# Minibinder substitutions against a Knr4/Smi1-like domain-containing protein

Target sequence: MINELNTLIEKNINDGAEINIGQPVSFQTIEKAEILLGVRFPKSYILFLEKFGTIEIDGRSFAGLEPEQVNITGDVVSYTKYLRVDEGLPDQYIALDFQNGDYILCIDTSKFNDLQEAPLVLIDPVTKESSLVSGSFMDYLIDYLKG

Starting binder: MFQFRPGASLKAQVRSLKKELKVLLKFFGDPEIVARIEAELDEFADVDPDDPEAMERYRNFLIEQIRFLRANMR

Computed backbone of the complex, before any changes:
């Protein structure tokens, strides 16, 4: 998973993509984020945070964490809490991206599987209907970078 | 409706939208619609990335398909 992700990142850079990667985040910082959101983070999202922290690809960011502070502007904790208030996003969701206000890309922590993974869904901010777009955060990111 | 970080080039916007579209196509359940969109996408394979009018047409096509797929995924 991480090796394939790194290979795809290099391929995209070689193809002209602008990719910005953050810094590794400790497990203690990740645990603090889980406590503040009241949810458990799935395994591949934790691995992503531990290795990269954040990623921006051609101007699109997926919410993550910074290494030393939690609940700061732009991180996954503040972003998810904001959307819980502003859009009524149910508490089981970790919000990753709400580009242009159409649909919210989320991890659905109410649907963990036996591999400690949770699916990614698109949430209609009005109806709260969900549509499956990946089985895990890492699978989504790999699929996204292959596109 | 679609927003990118300030300063994102037209090339970057097209790369980002193409990636989003391909993820949505993977999970969309109507194979006739997927095949149509994939065929139309192939018509942009030779677009000149230094031709701004052609790239804007590509971007607009991508936005239209993304909005269509999102609205029909329920």
């Amino acid at each position: 998973m991480i090796n394939e992700l790194n290979t795809l990142i290099e391929k995209n850079i070689n193809d002209g993509a602008e990719i910005n990667i953050g810094q590794p985040v400790s497990f203690q910082t990740i645990e603090k984020a889980e406590i503040l959101l009241g949810v458990r983070f799935p395994k591949s999202y934790i691995l992503f945070l531990e290795k990269f922290g954040t990623i921006e690809i051609d101007g699109r960011s997926f919410a993550g964490l910074e290494p030393e502070q939690v609940n700061i502007t732009g991180d996954v904790v503040s972003y998810t809490k904001y959307l819980r208030v502003d859009e009524g996003l149910p508490d089981q969701y970790i919000a990753l991206d709400f580009q242009n206000g159409d649909y919210i890309l989320c991890i659905d922590t109410s649907k963990f599987n036996d591999l400690q993974e949770a699916p990614l869904v698109l949430i209609d901010p009005v109806t709260k209907e969900s549509s499956l777009v990946s089985g895990s955060f890492m699978d989504y990111l790999i699929d996204y970078l292959k596109g | 409706m679609f927003q990118f970080r300030p300063g994102a080039s037209l090339k970057a916007q097209v790369r980002s939208l193409k990636k989003e579209l391909k993820v949505l196509l993977k999970f969309f359940g109507d194979p006739e619609i997927v095949a149509r969109i994939e065929a139309e996408l192939d018509e942009f394979a030779d677009v000149d990335p230094d031709d701004p009018e052609a790239m804007e047409r590509y971007r607009n096509f991508l936005i239209e398909q993304i909005r269509f797929l999102r609205a029909n995924m329920r």

All structures and binding effects described here were computed, not measured.

## M1→W and S16→E

The binder's N-terminal M1 hydrogen-bonded through its backbone to target N100, and S16, in helix 1, hydrogen-bonded to target Y144. Together, the substitutions were predicted to compromise binding, so the starting binder remained the working design. W1 only grazed N100, while E16 traded Y144 for a salt bridge to target R60 and a hydrogen bond to N100. These new polar contacts brought no net benefit, and neither substitution could be blamed alone.

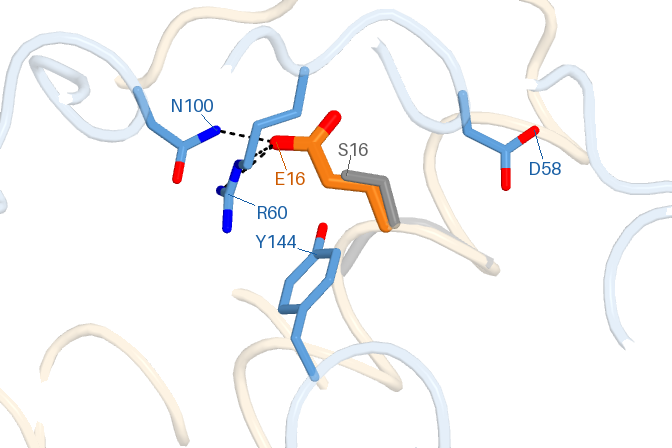
S16→E with target D58, R60, N100 and Y144; in close-ups, old side chains are gray, new ones orange and target residues blue. Each close-up shows one of several predicted models, with close polar atoms joined by dashes; the discussion ignores those that don't recur across predictions.

## R15→H and E20→Y

In binder helix 1, R15 formed a salt bridge with target D58 and hydrogen-bonded to the G16 backbone. E20 paired with target R60 and hydrogen-bonded to Y140. The modelled variant looked like a large step backward, with no reliable placement on the target. Histidine is shorter than arginine and mostly uncharged, and tyrosine is neutral, so either could have broken a charge pair.

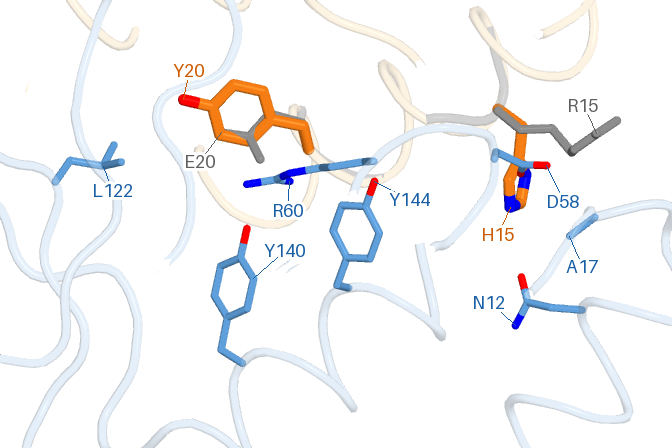
R15→H and E20→Y, overlaid on the earlier pose, near target D58, R60 and Y140.

## M1→K and R5→M

Both positions lay in the binder's N-terminal loop, where M1 met target N100 and R5 lay against G59 and formed a salt bridge with E56. The variant was predicted to bind about as well as the working design and was not kept. K1 found no lasting partner, and M5 rested on target G59 and R60. The E56 salt bridge therefore seemed dispensable.

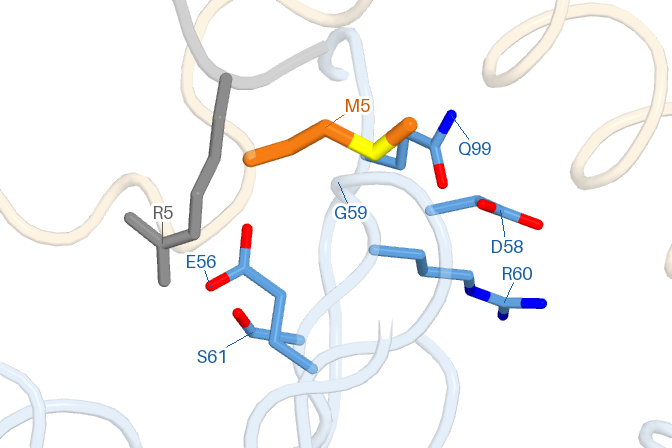
R5→M with target E56, G59 and R60.

## F4→Y and R5→H

This variant altered the same binder loop at F4, which brushed target D58 and Q99, and at R5, the partner of target E56. Predicted binding was essentially unaffected. Y4 skimmed target N100 and H5 lay against R60, again suggesting that the loop could exchange contacts cheaply.

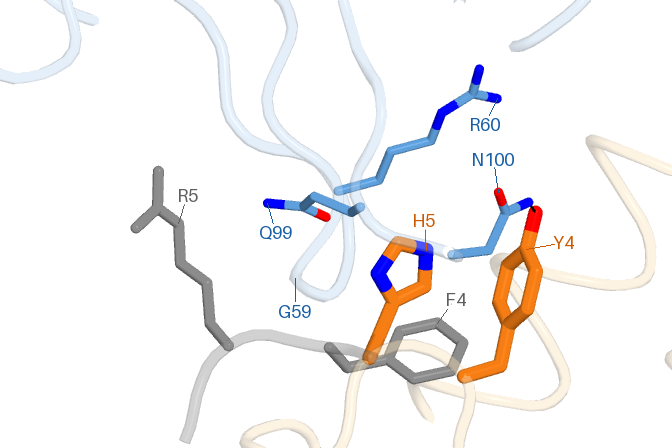
F4→Y and R5→H near target G59, R60, Q99 and N100, with the old binder overlaid on the new pose.

## K19→Q and F27→R

K19, in binder helix 1, hydrogen-bonded to target N12 and lay along Y144, L145 and G147. Farther along, F27 sat on target V133 and S134. In the predictions, the pair severely compromised binding and left no dependable pose. Glutamine lacks lysine's reach and charge, while arginine would bring a charge to the nonpolar V133; either might have contributed.

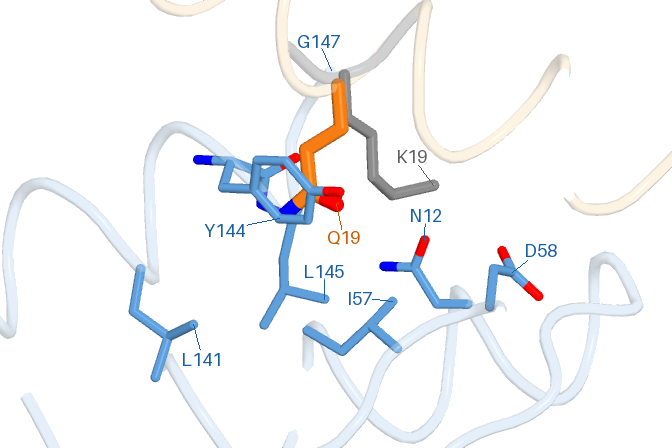
K19→Q, overlaid on the earlier pose, near target N12, Y144, L145 and G147.

## S16→T and R70→Y

Binder S16 hydrogen-bonded to target Y144, and R70, in helix 3, paired with target D102 and leaned on Y103. The computed result looked like a wash. T16 kept only glancing contact with target D58 and Y144. Y70 lay against target D102, Y103 and L122, with a backbone hydrogen bond involving Y103. The added packing may have offset the lost polar contacts.

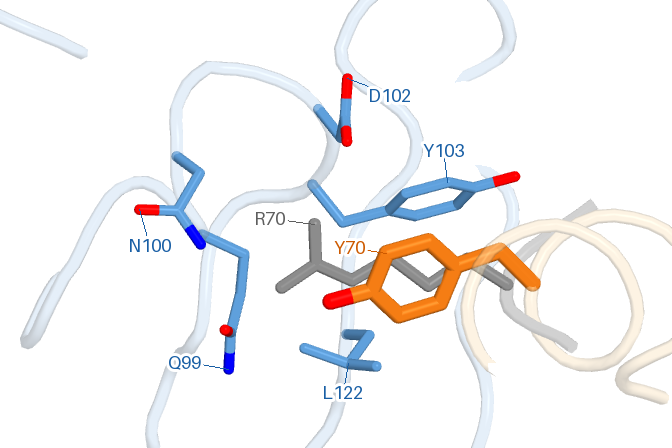
R70→Y with target D102, Y103 and L122.

## R5→A and V23→A

Binder R5 reached target E56 and G59, while V23, in helix 1, nestled against target Y140, D143 and Y144. With both trimmed to alanine, the binder was predicted to hold the target more loosely. A5 retained only G59, and A23 only Y140. Since earlier variants had tolerated losing R5, the reduced nonpolar cover at position 23 was the likelier cause, though it was not isolated.

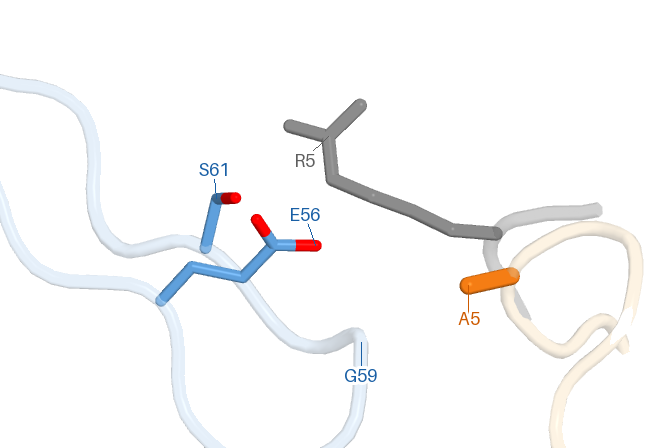
R5→A with target E56, G59 and S61.

## R67→Y

This substitution replaced a residue in binder helix 3 that formed a salt bridge with target D102. Modelled binding was about unchanged, and the working design stood. Y67 still rested against D102, and binder R70 remained available to balance that charge, which may explain the tolerance.

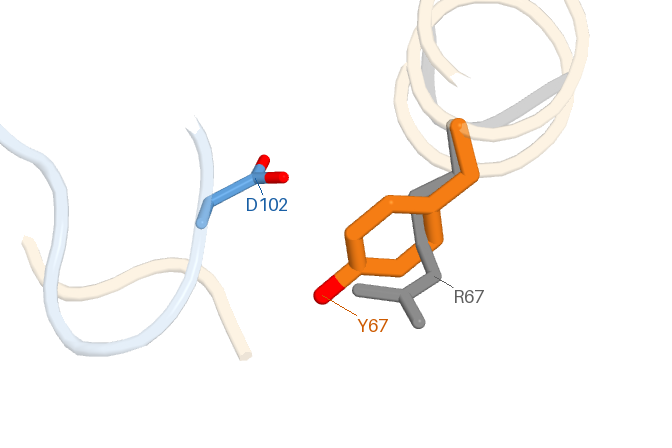
R67→Y with target D102.

## Q3→N and A71→K

Binder Q3, in the N-terminal loop, lightly touched target Q99 and N100, and A71, in helix 3, grazed target Y103. The substitutions appeared neutral in the predictions. N3 settled against N100, but K71 remained at the fringe of Y103. Both positions were probably too peripheral for these changes to matter.

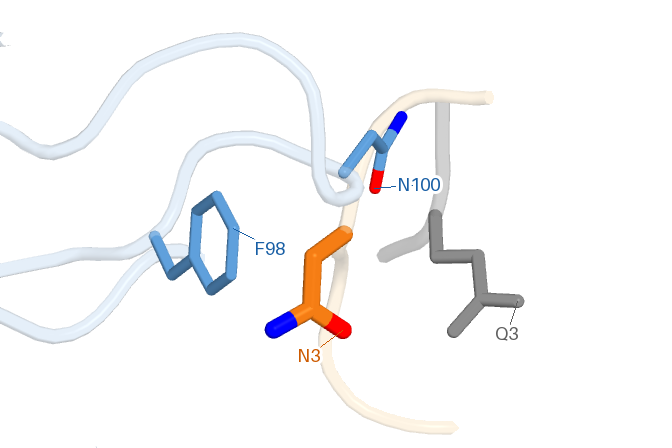
Q3→N with target F98 and N100.

## F2→H and K26→R

Binder F2, in the N-terminal loop, rested on target N100. K26, in helix 1, both lay against target D143 and formed a salt bridge with it. The modelled variant looked like a step backward. H2 moved to target Q99, and R26 kept the salt bridge but lost the close packing. Conserving charge may not have conserved fit, although the two effects were not separated.

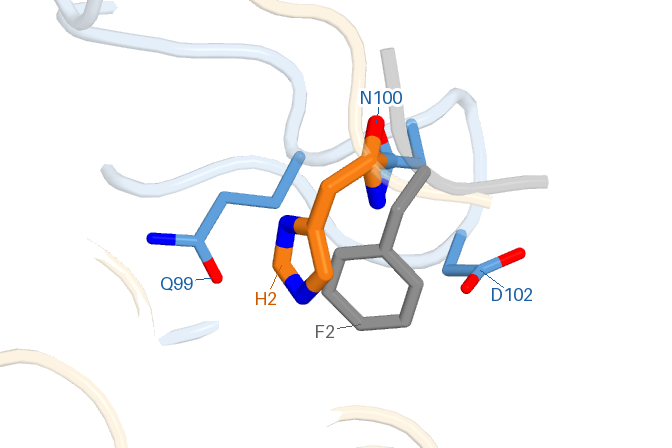
F2→H with target Q99, N100 and D102.

## A8→V

A8, in the binder loop before helix 1, had no consistent contact with the target. With valine, the binder was predicted to bind more tightly, and this became the working design. V8 rested on target G59, which binder R5 vacated. Glycine leaves its backbone exposed, and a compact branched side chain probably covered it well.

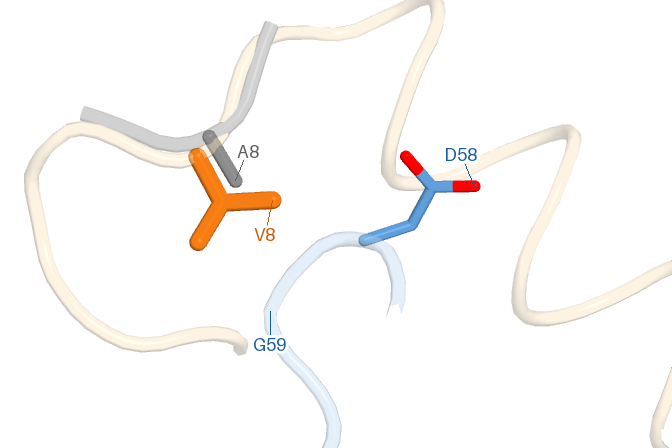
A8→V with target D58 and G59.

## K19→F and F27→M

This variant revisited binder K19, which bridged target N12 and the Y144–G147 stretch, and F27, which lay on target V133 and S134. Predicted binding was greatly diminished. The binder shifted, bringing F19 against target Y140, D143 and Y144, and M27 against L122 and S131. Binder S16 lost its hydrogen bond to Y144, and E20 its salt bridge to target R60. Phenylalanine cannot reproduce lysine's bond to N12, which may have helped position the helix, but M27 could also have contributed.

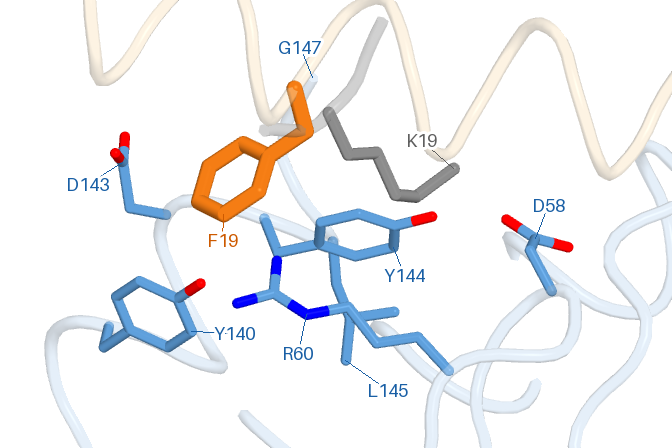
K19→F with target Y140, D143, Y144, L145 and G147.

## F27→A and R70→I

Binder F27 covered target V133 and S134. In the working design, R70 paired with target D102, hydrogen-bonded to Q99 and leaned on Y103. The substitutions were predicted to boost binding, and both were carried forward. A27 still touched V133, while I70 fitted against target Y103 and L122. Binder E20 lost its bonds to target R60 and Y140 in this model.

Isoleucine plausibly suited that nonpolar patch, but the gain belonged to the pair. Tolerance of A27 also pointed toward K19 as the source of the earlier losses, without proving it.

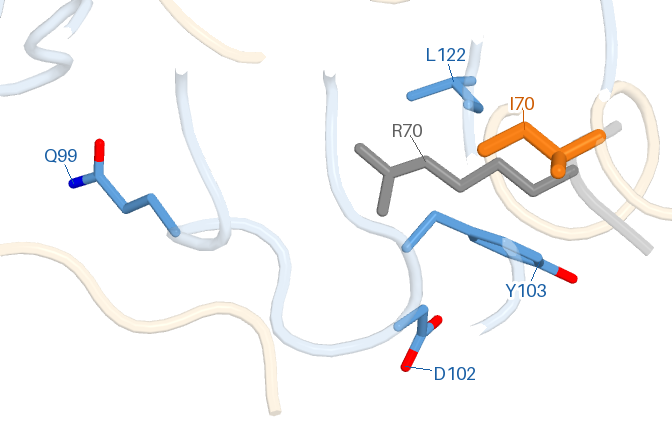
R70→I with target Q99, D102, Y103 and L122.

## R5→K

Binder R5 now held only its salt bridge to target E56. In the model, lysine looked like an even trade and was not adopted. K5 preserved the bridge and added a hydrogen bond to target S61, consistent with a permissive loop position.

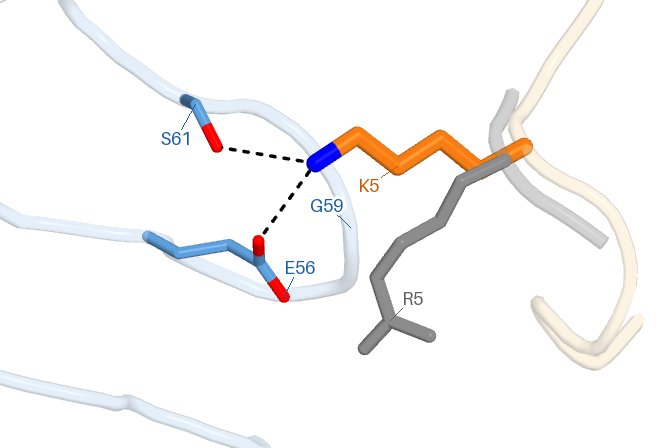
R5→K with target E56, G59 and S61.

## K18→H and P31→Q

Neither K18, in binder helix 1, nor P31, in helix 2, had a persistent target contact. The variant was predicted to bind more tightly and became the working design. H18 only brushed target G147 and Q31 stayed clear of the target, so the contacts did not explain the gain.

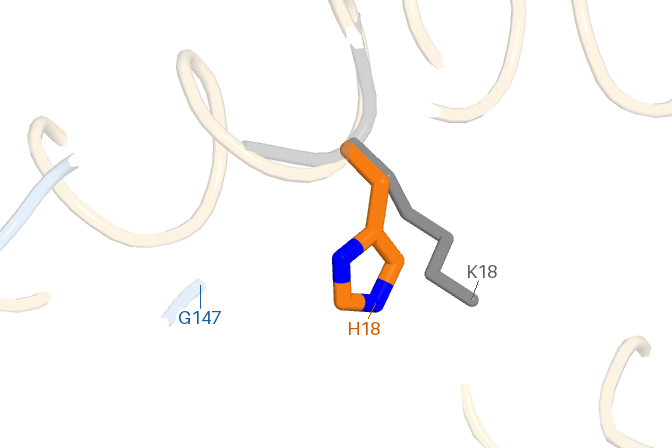
K18→H with target G147.

## E20→Y

This substitution was examined alone, in a working design where binder E20 again paired with target R60. Predicted binding was largely unaffected, and glutamate was retained. Y20 made only light contact with target R60, L122, Y140 and Y144. This implicated R15→H in the earlier loss of pose, though the binder had changed in between.

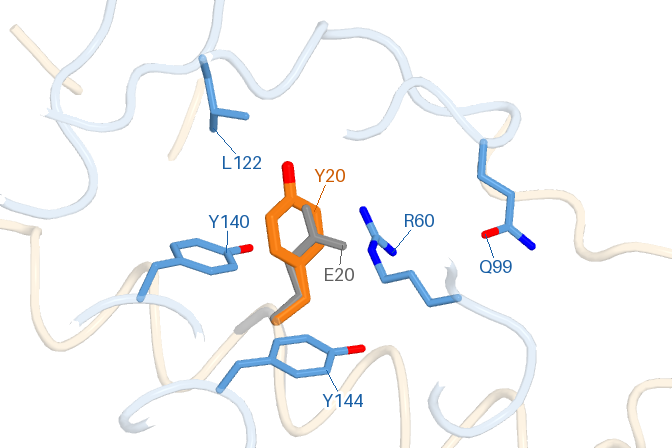
E20→Y with target R60, L122, Y140 and Y144.

## F2→E

Binder F2 still lay against target N100. Its replacement appeared neutral in the predictions and was not kept. E2 had no stable partner, but binder Q3 moved onto N100, perhaps compensating. This made K26→R the stronger suspect in the earlier pairing with F2→H, albeit in a different background.

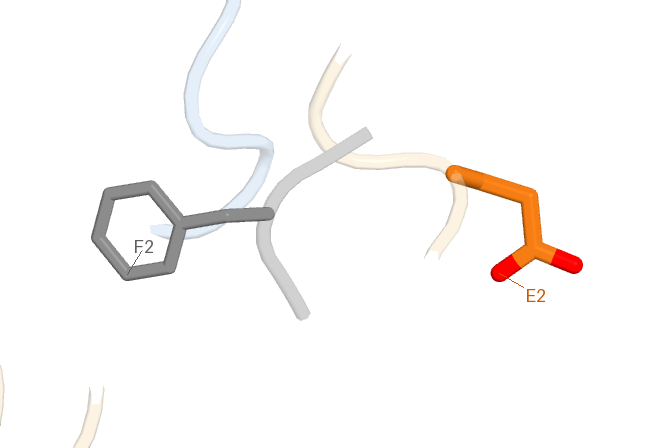
F2→E, with the old binder overlaid on the new pose and no target residue close enough to draw.

## Final design

The best design carried A8→V, K18→H, F27→A, P31→Q and R70→I. It was predicted to bind far better than the starting binder, with a confidently modelled interface.

Final binder: MFQFRPGVSLKAQVRSLHKELKVLLKAFGDQEIVARIEAELDEFADVDPDDPEAMERYRNFLIEQIRFLIANMR

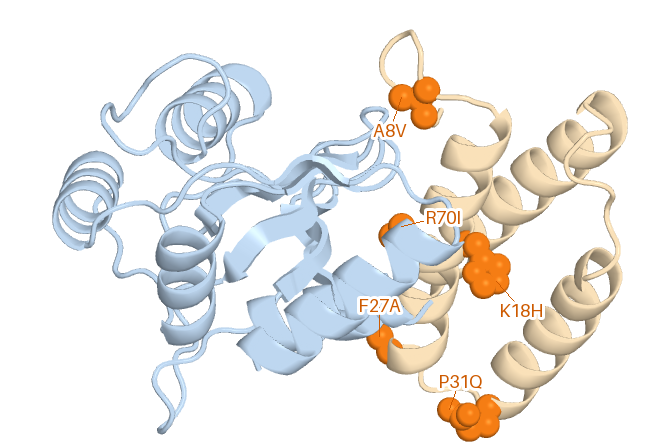
The final complex, with the target pale blue, the binder pale orange and side chains that differ from the start as orange spheres.

## What the target wants

The predictions favored keeping the contact face of binder helix 1: arginine at 15 for target D58 and the G16 backbone, lysine at 19 for N12 and Y144–G147, valine at 23 against Y140 and Y144, and lysine at 26 for D143. Variants that altered these positions all lost predicted binding, although each carried a second substitution.

They also favored compact nonpolar side chains at binder position 8, over target G59, and at 70, against Y103 and L122, the latter together with alanine at 27 beside V133. The gain at 8 was the only one isolated; H18 and Q31 helped as a pair for unclear reasons.

Individual salt bridges from binder positions 5, 20, 67 and 70 appeared expendable, and the first few residues accepted several changes. The predictions argued against shortening R15 or V23, replacing K19 with a neutral residue, or assuming that a new charge pair, such as binder E16 with target R60, would strengthen binding.